Biochemist: The target is a DUF3293 domain-containing protein from an unclassified Castellaniella.

Target sequence: MTNLAQAYQGARYYIDTPSPILIIIDQPQPDLQALHQQHRCTHSHILTPCNPHSRRLRPAANLRRLAALRHRLDILSATVLPTHNTDPTGQWPDEPGFWIAGLPPHTIRMLAKSFGQNAWVLCPADTIAQLQWAAG

Starting nanobody, numbered sequentially: QVQLVESGGGLVRPGGSLRLSCAASGSTISTITLGWYRQAPGKQRELVARIRSDGSTVYADSVKGRFTISRDNAKNAVYLQMNSLKPEDTAVYYCNALEVGDDVYFYWGQGTQVTVSS

Predicted complex (target, then binder):
């Protein structure tokens, strides 16, 4: 648990806009304010469906999971942008995912559980991202 | 809805100390992330310190080692102990609550002035 939380907090979360926005847990990112205004929301989330339960899958399996999550988000009519997470230590592969405008945290928790994810990132209005744990 | 009222601001000399208090009403704070933000004239509001329901804390680099955030869930209050104050700490200090439940709720107090001057 502690090692897992440290790994999530140490990761780099990129929102893949033309000028990518770098999110670091517990650090302010002023570009989030502009992004929220552009998409008419007051909070957002970052969620990856890849490598459930912190187990590495083959790239093709992760691509299918990415497509499945995108389909679920399309059903919800969610506004999304692509993201990727990196491990600055180099020990874990990059994970693609989505930035998701708005949506209730409960909805994101259910999606995270459906894709076997331990946590996701909440981007609140103060631009300081926080981890949210799927278990509660 | 959570209402937040700050107190304890004032005028203090450089090197001095102040303790800010924030009383919450309208809901209990035991499951809520609480924080202190500040805004100096002509600047944007910035995070000073945040304390989560599990007691974990985050501090701005400019205040680490000098400021301490704490919470008292029984009194429904959050505090900011400010030591070794500098003129650069002069600002209006705002209490803040971030509640993550069925939706994301963000509450602000009205602010209390802190002035550090000789």
């Amino acid at each position: 648990m502690t090692n897992l939380a440290q790994a999530y907090q140490g990761a780099r979360y990129y929102i893949d806009t033309p000028s990518p926005i770098l999110i670091i847990i517990d650090q302010p990112q002023p570009d989030l304010q502009a992004l929220h205004q552009q998409h008419r929301c007051t909070h957002s989330h970052i969620l990856t469906p890849c490598n459930p339960h912190s187990r590495r899958l083959r790239p093709a399996a992760n691509l299918r999971r990415l497509a499945a999550l995108r389909h679920r988000l399309d059903i919800l009519s969610a506004t999304v942008l692509p993201t990727h997470n990196t491990d600055p230590t180099g020990q874990w592969p990059d994970e693609p995912g989505f930035w998701i405008a708005g949506l209730p945290p409960h909805t994101i928790r259910m999606l995270a559980k459906s894709f076997g994810q331990n946590a996701w990132v909440l981007c609140p209005a103060d631009t300081i991202a926080q981890l949210q744990w799927a278990a509660g | 809805q959570v209402q937040l009222v700050e107190s304890g601001g004032g005028l203090v000399r450089p090197g001095g100390s102040l303790r800010l208090s924030c009383a919450a009403s309208g809901s209990t704070i035991s499951t809520i992330t609480l924080g202190w933000y500040r805004q100096a004239p002509g600047k944007q509001r910035e995070l000073v310190a945040r304390i989560r329901s599990d007691g974990s804390t985050v501090y701005a680099d400019s205040v680490k080692g000098r400021f301490t955030i704490s919470r008292d869930n029984a009194k429904n209050a959050v505090y900011l102990q400010m030591n070794s104050l500098k003129p650069e700490d002069t600002a209006v200090y705002y209490c803040n609550a971030l509640e993550v439940g069925d939706d994301v709720y963000f509450y602000w107090g009205q602010g209390t002035q802190v002035t550090v001057s000789s």

Structural biologist: All the structures and binding effects we discuss are computed, not measured.

Biochemist: What does Arg52Pro, in the nanobody's CDR2, do?

Structural biologist: The starting design has no reliable pose, so Arg52 has no contacts we can assign. The modelled interaction gets weaker, and the mutant does not settle on the target either. Proline may constrain the loop unfavorably, but there are no contacts to support that guess.

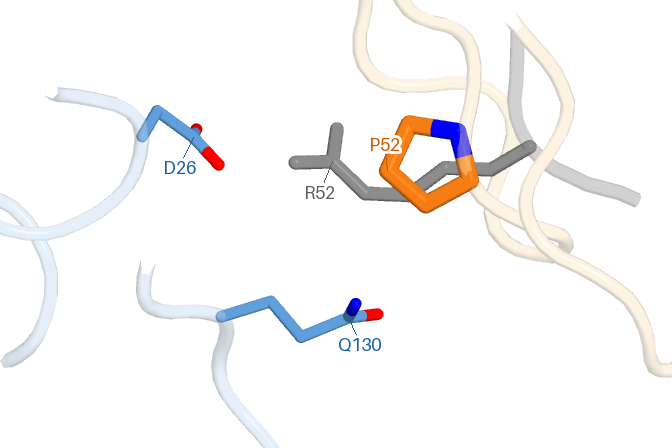
Arg52Pro near target Asp26 and Gln130, with the old side chain in gray, the new one in orange and target residues in blue. Here and below, any dashes link polar atoms that lie close in one sampled model; only those that persist from model to model count as bonds in the text.

Biochemist: What about Asn96His, at the base of CDR3?

Structural biologist: Asn96 likewise has no known partner. Here the modelled interaction gets much stronger, and this mutant becomes the baseline. A defined pose appears, with His96 hydrogen bonding to target Asp126. The imidazole may reach that loop carboxylate better than the shorter asparagine, helping to fix the nanobody's orientation.

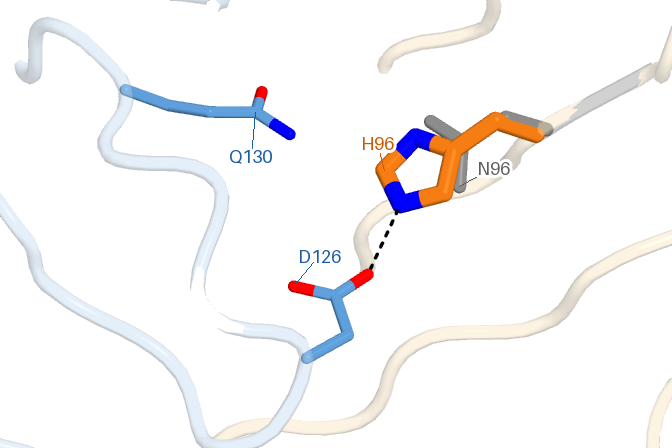
Asn96His beside target Asp126 and Gln130, with the two designs superimposed.

Biochemist: Further along CDR3 is Leu98Arg. What does the leucine touch?

Structural biologist: It rests against target Leu122, Pro124 and Gln130. With arginine, the modelled interaction weakens. Arg98 gains a salt bridge to Asp126 and hydrogen bonds to Gln130 and the Ile128 backbone, but leaves Leu122. Elsewhere, binder Arg50, Val58 and Val104 lose their packing against Asp26, Gln9 and Pro124, respectively. The new polar bonds probably do not repay the lost fit.

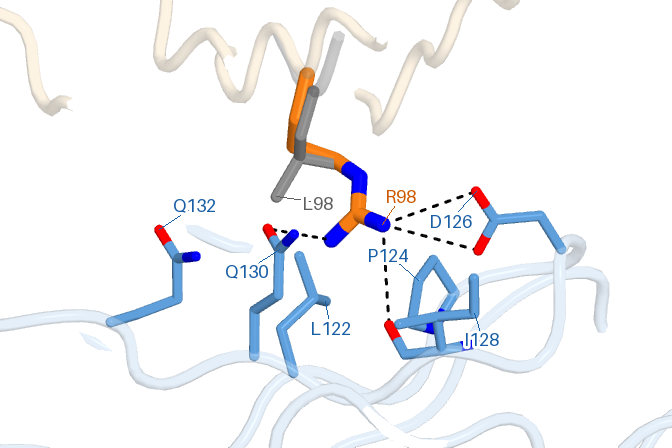
Leu98Arg among target Leu122, Pro124, Asp126, Ile128, Gln130 and Gln132.

Biochemist: How does Arg50Tyr in CDR2 fare?

Structural biologist: Arg50 lies against target Asp26 and forms a salt bridge with it. The substitution makes the modelled interaction far weaker, and the pose becomes uncertain. Tyrosine is neutral, so losing the charge pair is a likely cause.

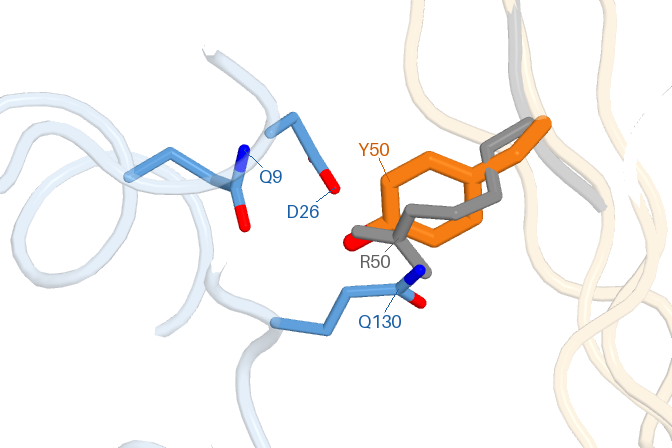
Arg50Tyr with target Gln9, Asp26 and Gln130, the mutant overlaid on the baseline pose.

Biochemist: And Phe106Met, toward the end of CDR3?

Structural biologist: The phenyl ring sits against target Ala125 and Asp126. The modelled interaction is much weaker with methionine, although Met106 keeps both contacts and adds Pro124. Other binder residues shift: Tyr37 and Arg50 now bond to Asp126, Leu47 moves from Asp26 to Ile128, and Gln44 lets go of Pro28. That suggests a less favorable seating, though the local contacts do not explain so large a drop.

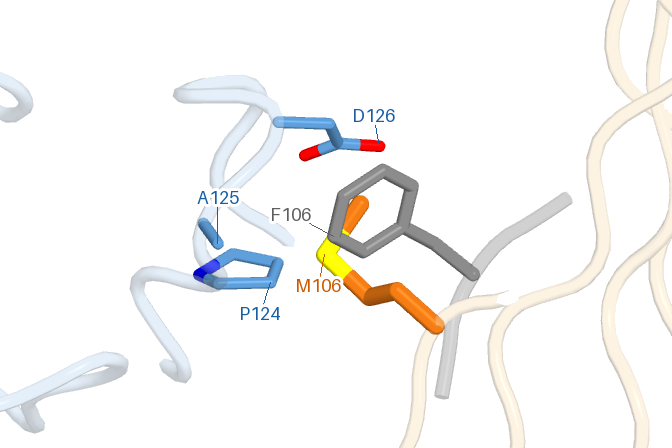
Phe106Met next to target Pro124, Ala125 and Asp126.

Biochemist: What happens with Leu98Trp?

Structural biologist: This again replaces the leucine lying against target Leu122, Pro124 and Gln130. The modelled interaction weakens sharply, and no dependable pose remains. Tryptophan is hydrophobic too, but its indole may be too bulky here. Taken with arginine, it suggests that this spot prefers a compact aliphatic side chain.

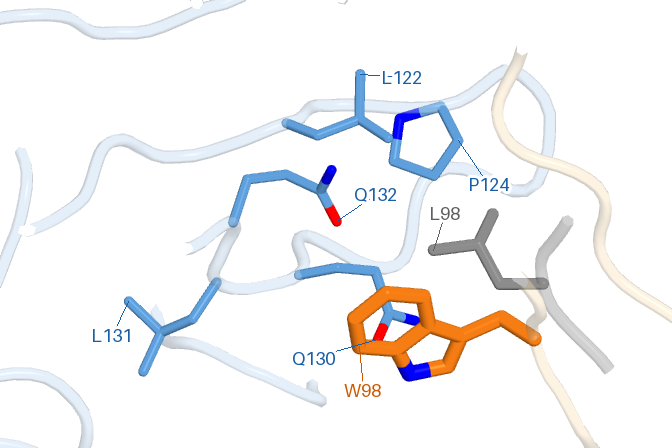
Leu98Trp with target Leu122, Pro124, Gln130, Leu131 and Gln132.

Biochemist: How about Arg50Asn?

Structural biologist: The arginine being replaced is the salt-bridge partner of target Asp26. Once more the modelled interaction gets far weaker, and the nanobody cannot be placed with confidence. Asparagine can donate hydrogen bonds but is short and uncharged. Two very different neutral residues giving the same result points to a need for positive charge.

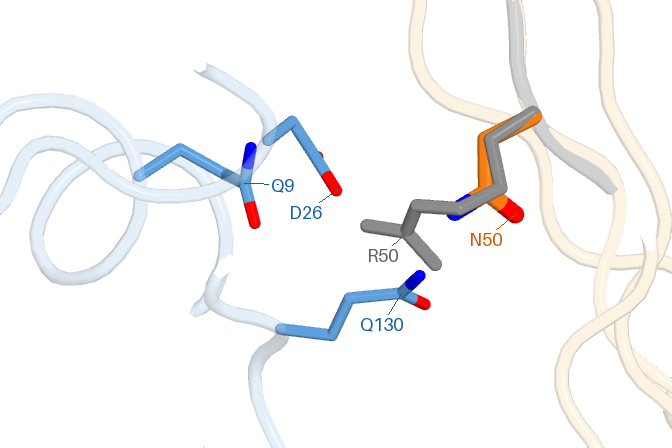
Arg50Asn with target Gln9, Asp26 and Gln130, the mutant overlaid on the baseline pose.

Biochemist: What does Phe106Ser do?

Structural biologist: It removes the ring that covers target Ala125 and Asp126. The modelled interaction gets stronger, so Ser106 joins His96 in the baseline. The serine nestles against Asp126 and hydrogen bonds to it. Some binder contacts go: Gln44's bond to the Pro28 backbone, Arg50's packing on Asp26 and Leu98's on Leu122. Even so, a small hydroxyl probably suits the carboxylate better than the nonpolar phenylalanine or methionine.

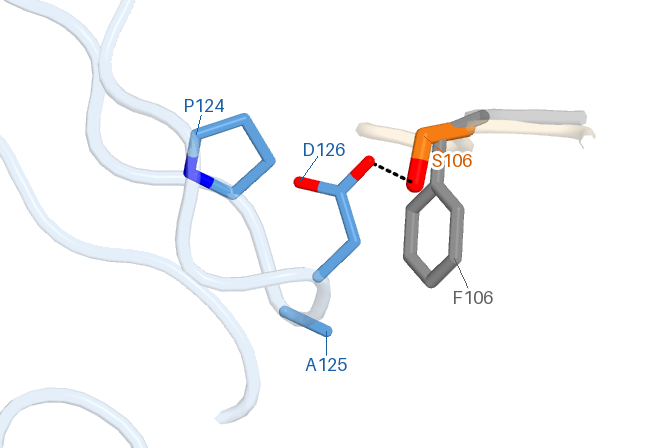
Phe106Ser next to target Pro124, Ala125 and Asp126.

Biochemist: And Ser106His, from that baseline?

Structural biologist: Ser106 contributes its close contact and hydrogen bond with target Asp126. Histidine leaves the modelled interaction much weaker, with no trustworthy pose. An imidazole could also donate a hydrogen bond, but perhaps not at the required distance and angle. Bulk alone is an incomplete explanation, since phenylalanine allows a defined pose.

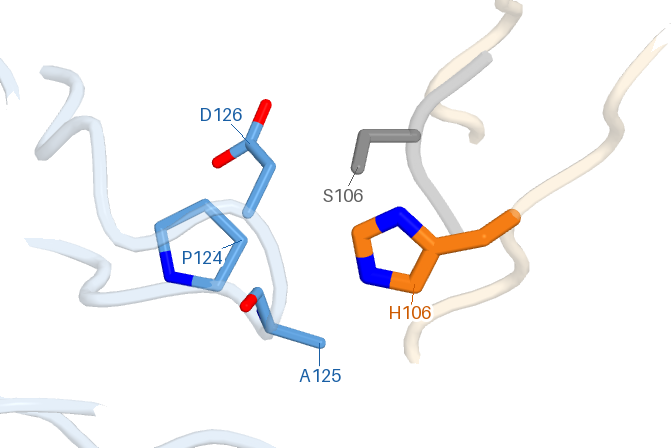
Ser106His next to target Pro124, Ala125 and Asp126.

Biochemist: What comes of Arg50Lys?

Structural biologist: In the current baseline, Arg50 forms its salt bridge with target Asp26, and also leans on and hydrogen bonds to Gln130. Lysine strengthens the modelled interaction and is carried forward. It keeps the salt bridge and hydrogen bond while giving up the packing, and binder Tyr37 gains a hydrogen bond to Gln130. The smaller charged tip may leave room for that tyrosine while supplying the charge that Tyr50 and Asn50 lack.

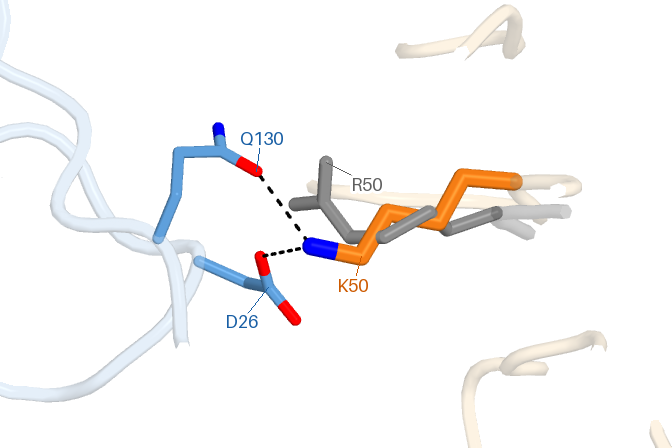
Arg50Lys with target Asp26 and Gln130.

Biochemist: What about Gly101Gln, in the middle of CDR3?

Structural biologist: Gly101 only grazes target Pro105. The modelled interaction is essentially unchanged, so the baseline keeps glycine. Gln101 makes the same glancing contact, and binder Asp103 picks up a hydrogen bond to target His43 with no evident benefit. The added side chain probably faces mostly solvent.

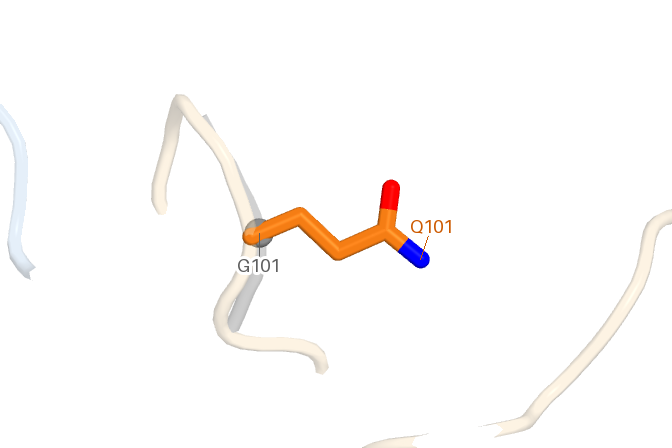
Close-up of Gly101Gln, with no target residue near enough to be drawn.

Biochemist: Back in CDR2, how does Arg52Met fare?

Structural biologist: Now that there is a pose, Arg52 can be seen hydrogen bonding to the backbone of target Leu131 and lying against Trp133. With methionine, the modelled interaction stays about the same, and the baseline stands. Met52 makes no lasting contact with the target, so the arginine's contacts seem to contribute little overall.

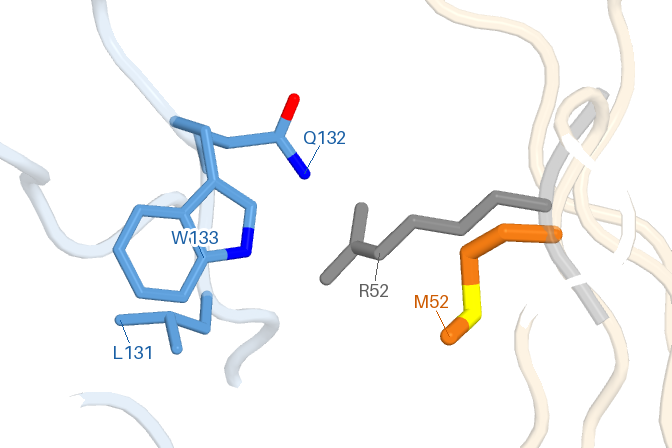
Arg52Met near target Leu131, Gln132 and Trp133.

Biochemist: And Arg52Ile?

Structural biologist: The same arginine contacts with target Leu131 and Trp133 are at stake. Again the modelled interaction hardly changes, and Arg52 stays. The branched isoleucine also finds no steady partner. The earlier loss with proline may therefore reflect backbone constraint, though that comparison involves a different design with an uncertain pose.

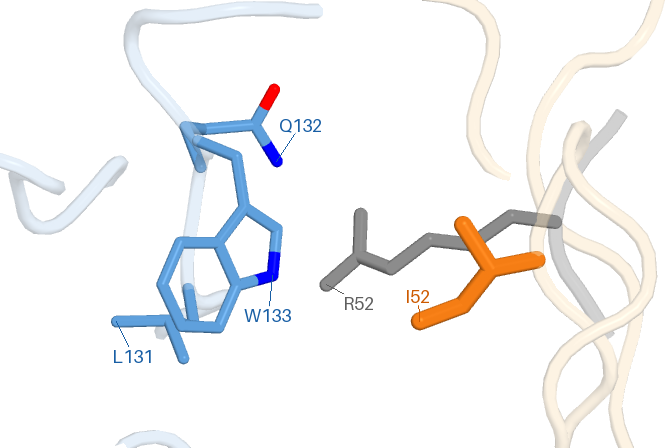
Arg52Ile near target Leu131, Gln132 and Trp133.

Biochemist: What is the effect of His96Asp?

Structural biologist: His96 holds the hydrogen bond to target Asp126. A far weaker modelled interaction follows the substitution. Asp96 loses that bond and only brushes Gln130, while binder Tyr37 loses its own bond to Gln130. A carboxylate near Asp126 is likely to be repelled, and aspartate, like the original asparagine, may also be too short.

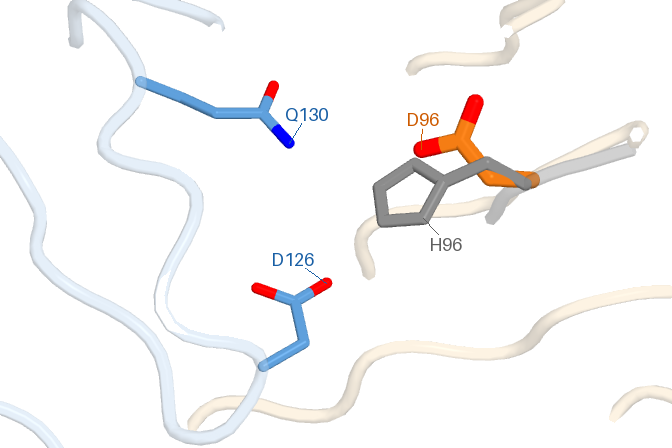
His96Asp beside target Asp126 and Gln130.

Biochemist: How about Asp103Ser, also in CDR3?

Structural biologist: Asp103 makes only faint contact with target Thr42 and His43. Serine leaves the modelled interaction about where it is and is not adopted. It skims His43 and Pro105, so this position appears too peripheral for the charge to matter much.

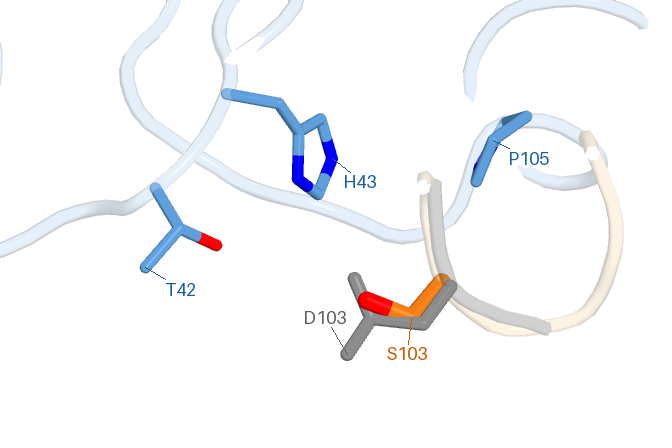
Asp103Ser near target Thr42, His43 and Pro105.

Biochemist: And its neighbor, with Val104Ile?

Structural biologist: Val104 fits among target His43, Pro105, Leu122 and Pro124. The modelled interaction gets weaker, so valine remains. Ile104 keeps the first three contacts but loses Pro124. One extra methylene may be enough to shift the side chain in an already snug site.

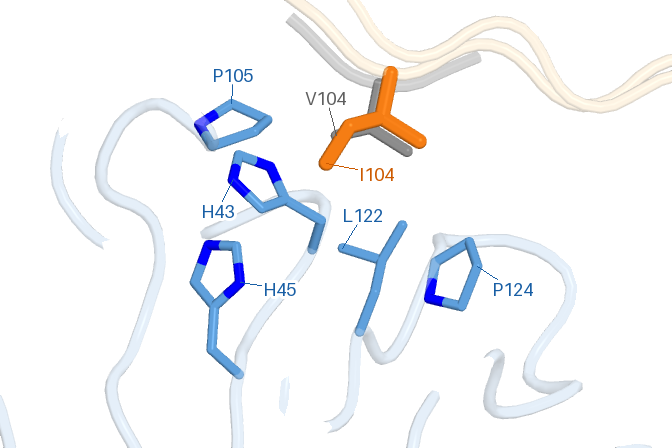
Val104Ile among target His43, His45, Pro105, Leu122 and Pro124.

Biochemist: Which design comes out best overall?

Structural biologist: The one carrying Arg50Lys, Asn96His and Phe106Ser. Its modelled interaction is far stronger than the starting design's, and its interface is predicted with confidence.

Its sequence is: QVQLVESGGGLVRPGGSLRLSCAASGSTISTITLGWYRQAPGKQRELVAKIRSDGSTVYADSVKGRFTISRDNAKNAVYLQMNSLKPEDTAVYYCHALEVGDDVYSYWGQGTQVTVSS

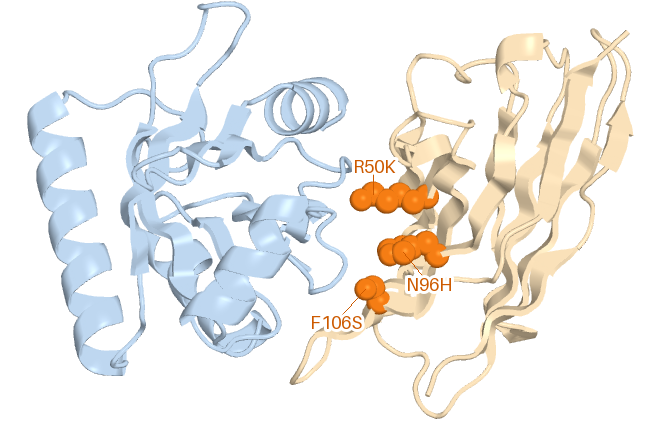
The whole final complex, with the target in pale blue, the nanobody in pale orange and side chains that differ from the start as orange spheres.

Biochemist: So what does this target want from a binder?

Structural biologist: The predictions favor well-placed hydrogen-bond donors around target Asp126: histidine at binder position 96 and a small hydroxyl at 106, joined by framework Trp108. They also favor a positive charge at 50 facing target Asp26, with lysine ahead of arginine. Lys50 and framework Tyr37 both hydrogen bond to target Gln130, while Tyr37 and Trp108 cover Ile128 and binder Leu47 rests against Asp26.

The target patch around Pro105, Leu122 and Pro124 appears to prefer compact aliphatic residues, supplied by binder Leu98, Val100 and Val104, although position 100 is untested. Binder positions 52, 101 and 103 look more tolerant, apart from the uncertain case of proline at 52.

The predictions argue against a neutral residue at 50, an acid at 96, methionine or histidine at 106, and larger side chains at 98 or 104. Extra contacts are not enough, as Arg98 and Met106 show: what seems to count is chemistry that suits the target residue without disturbing the surrounding fit.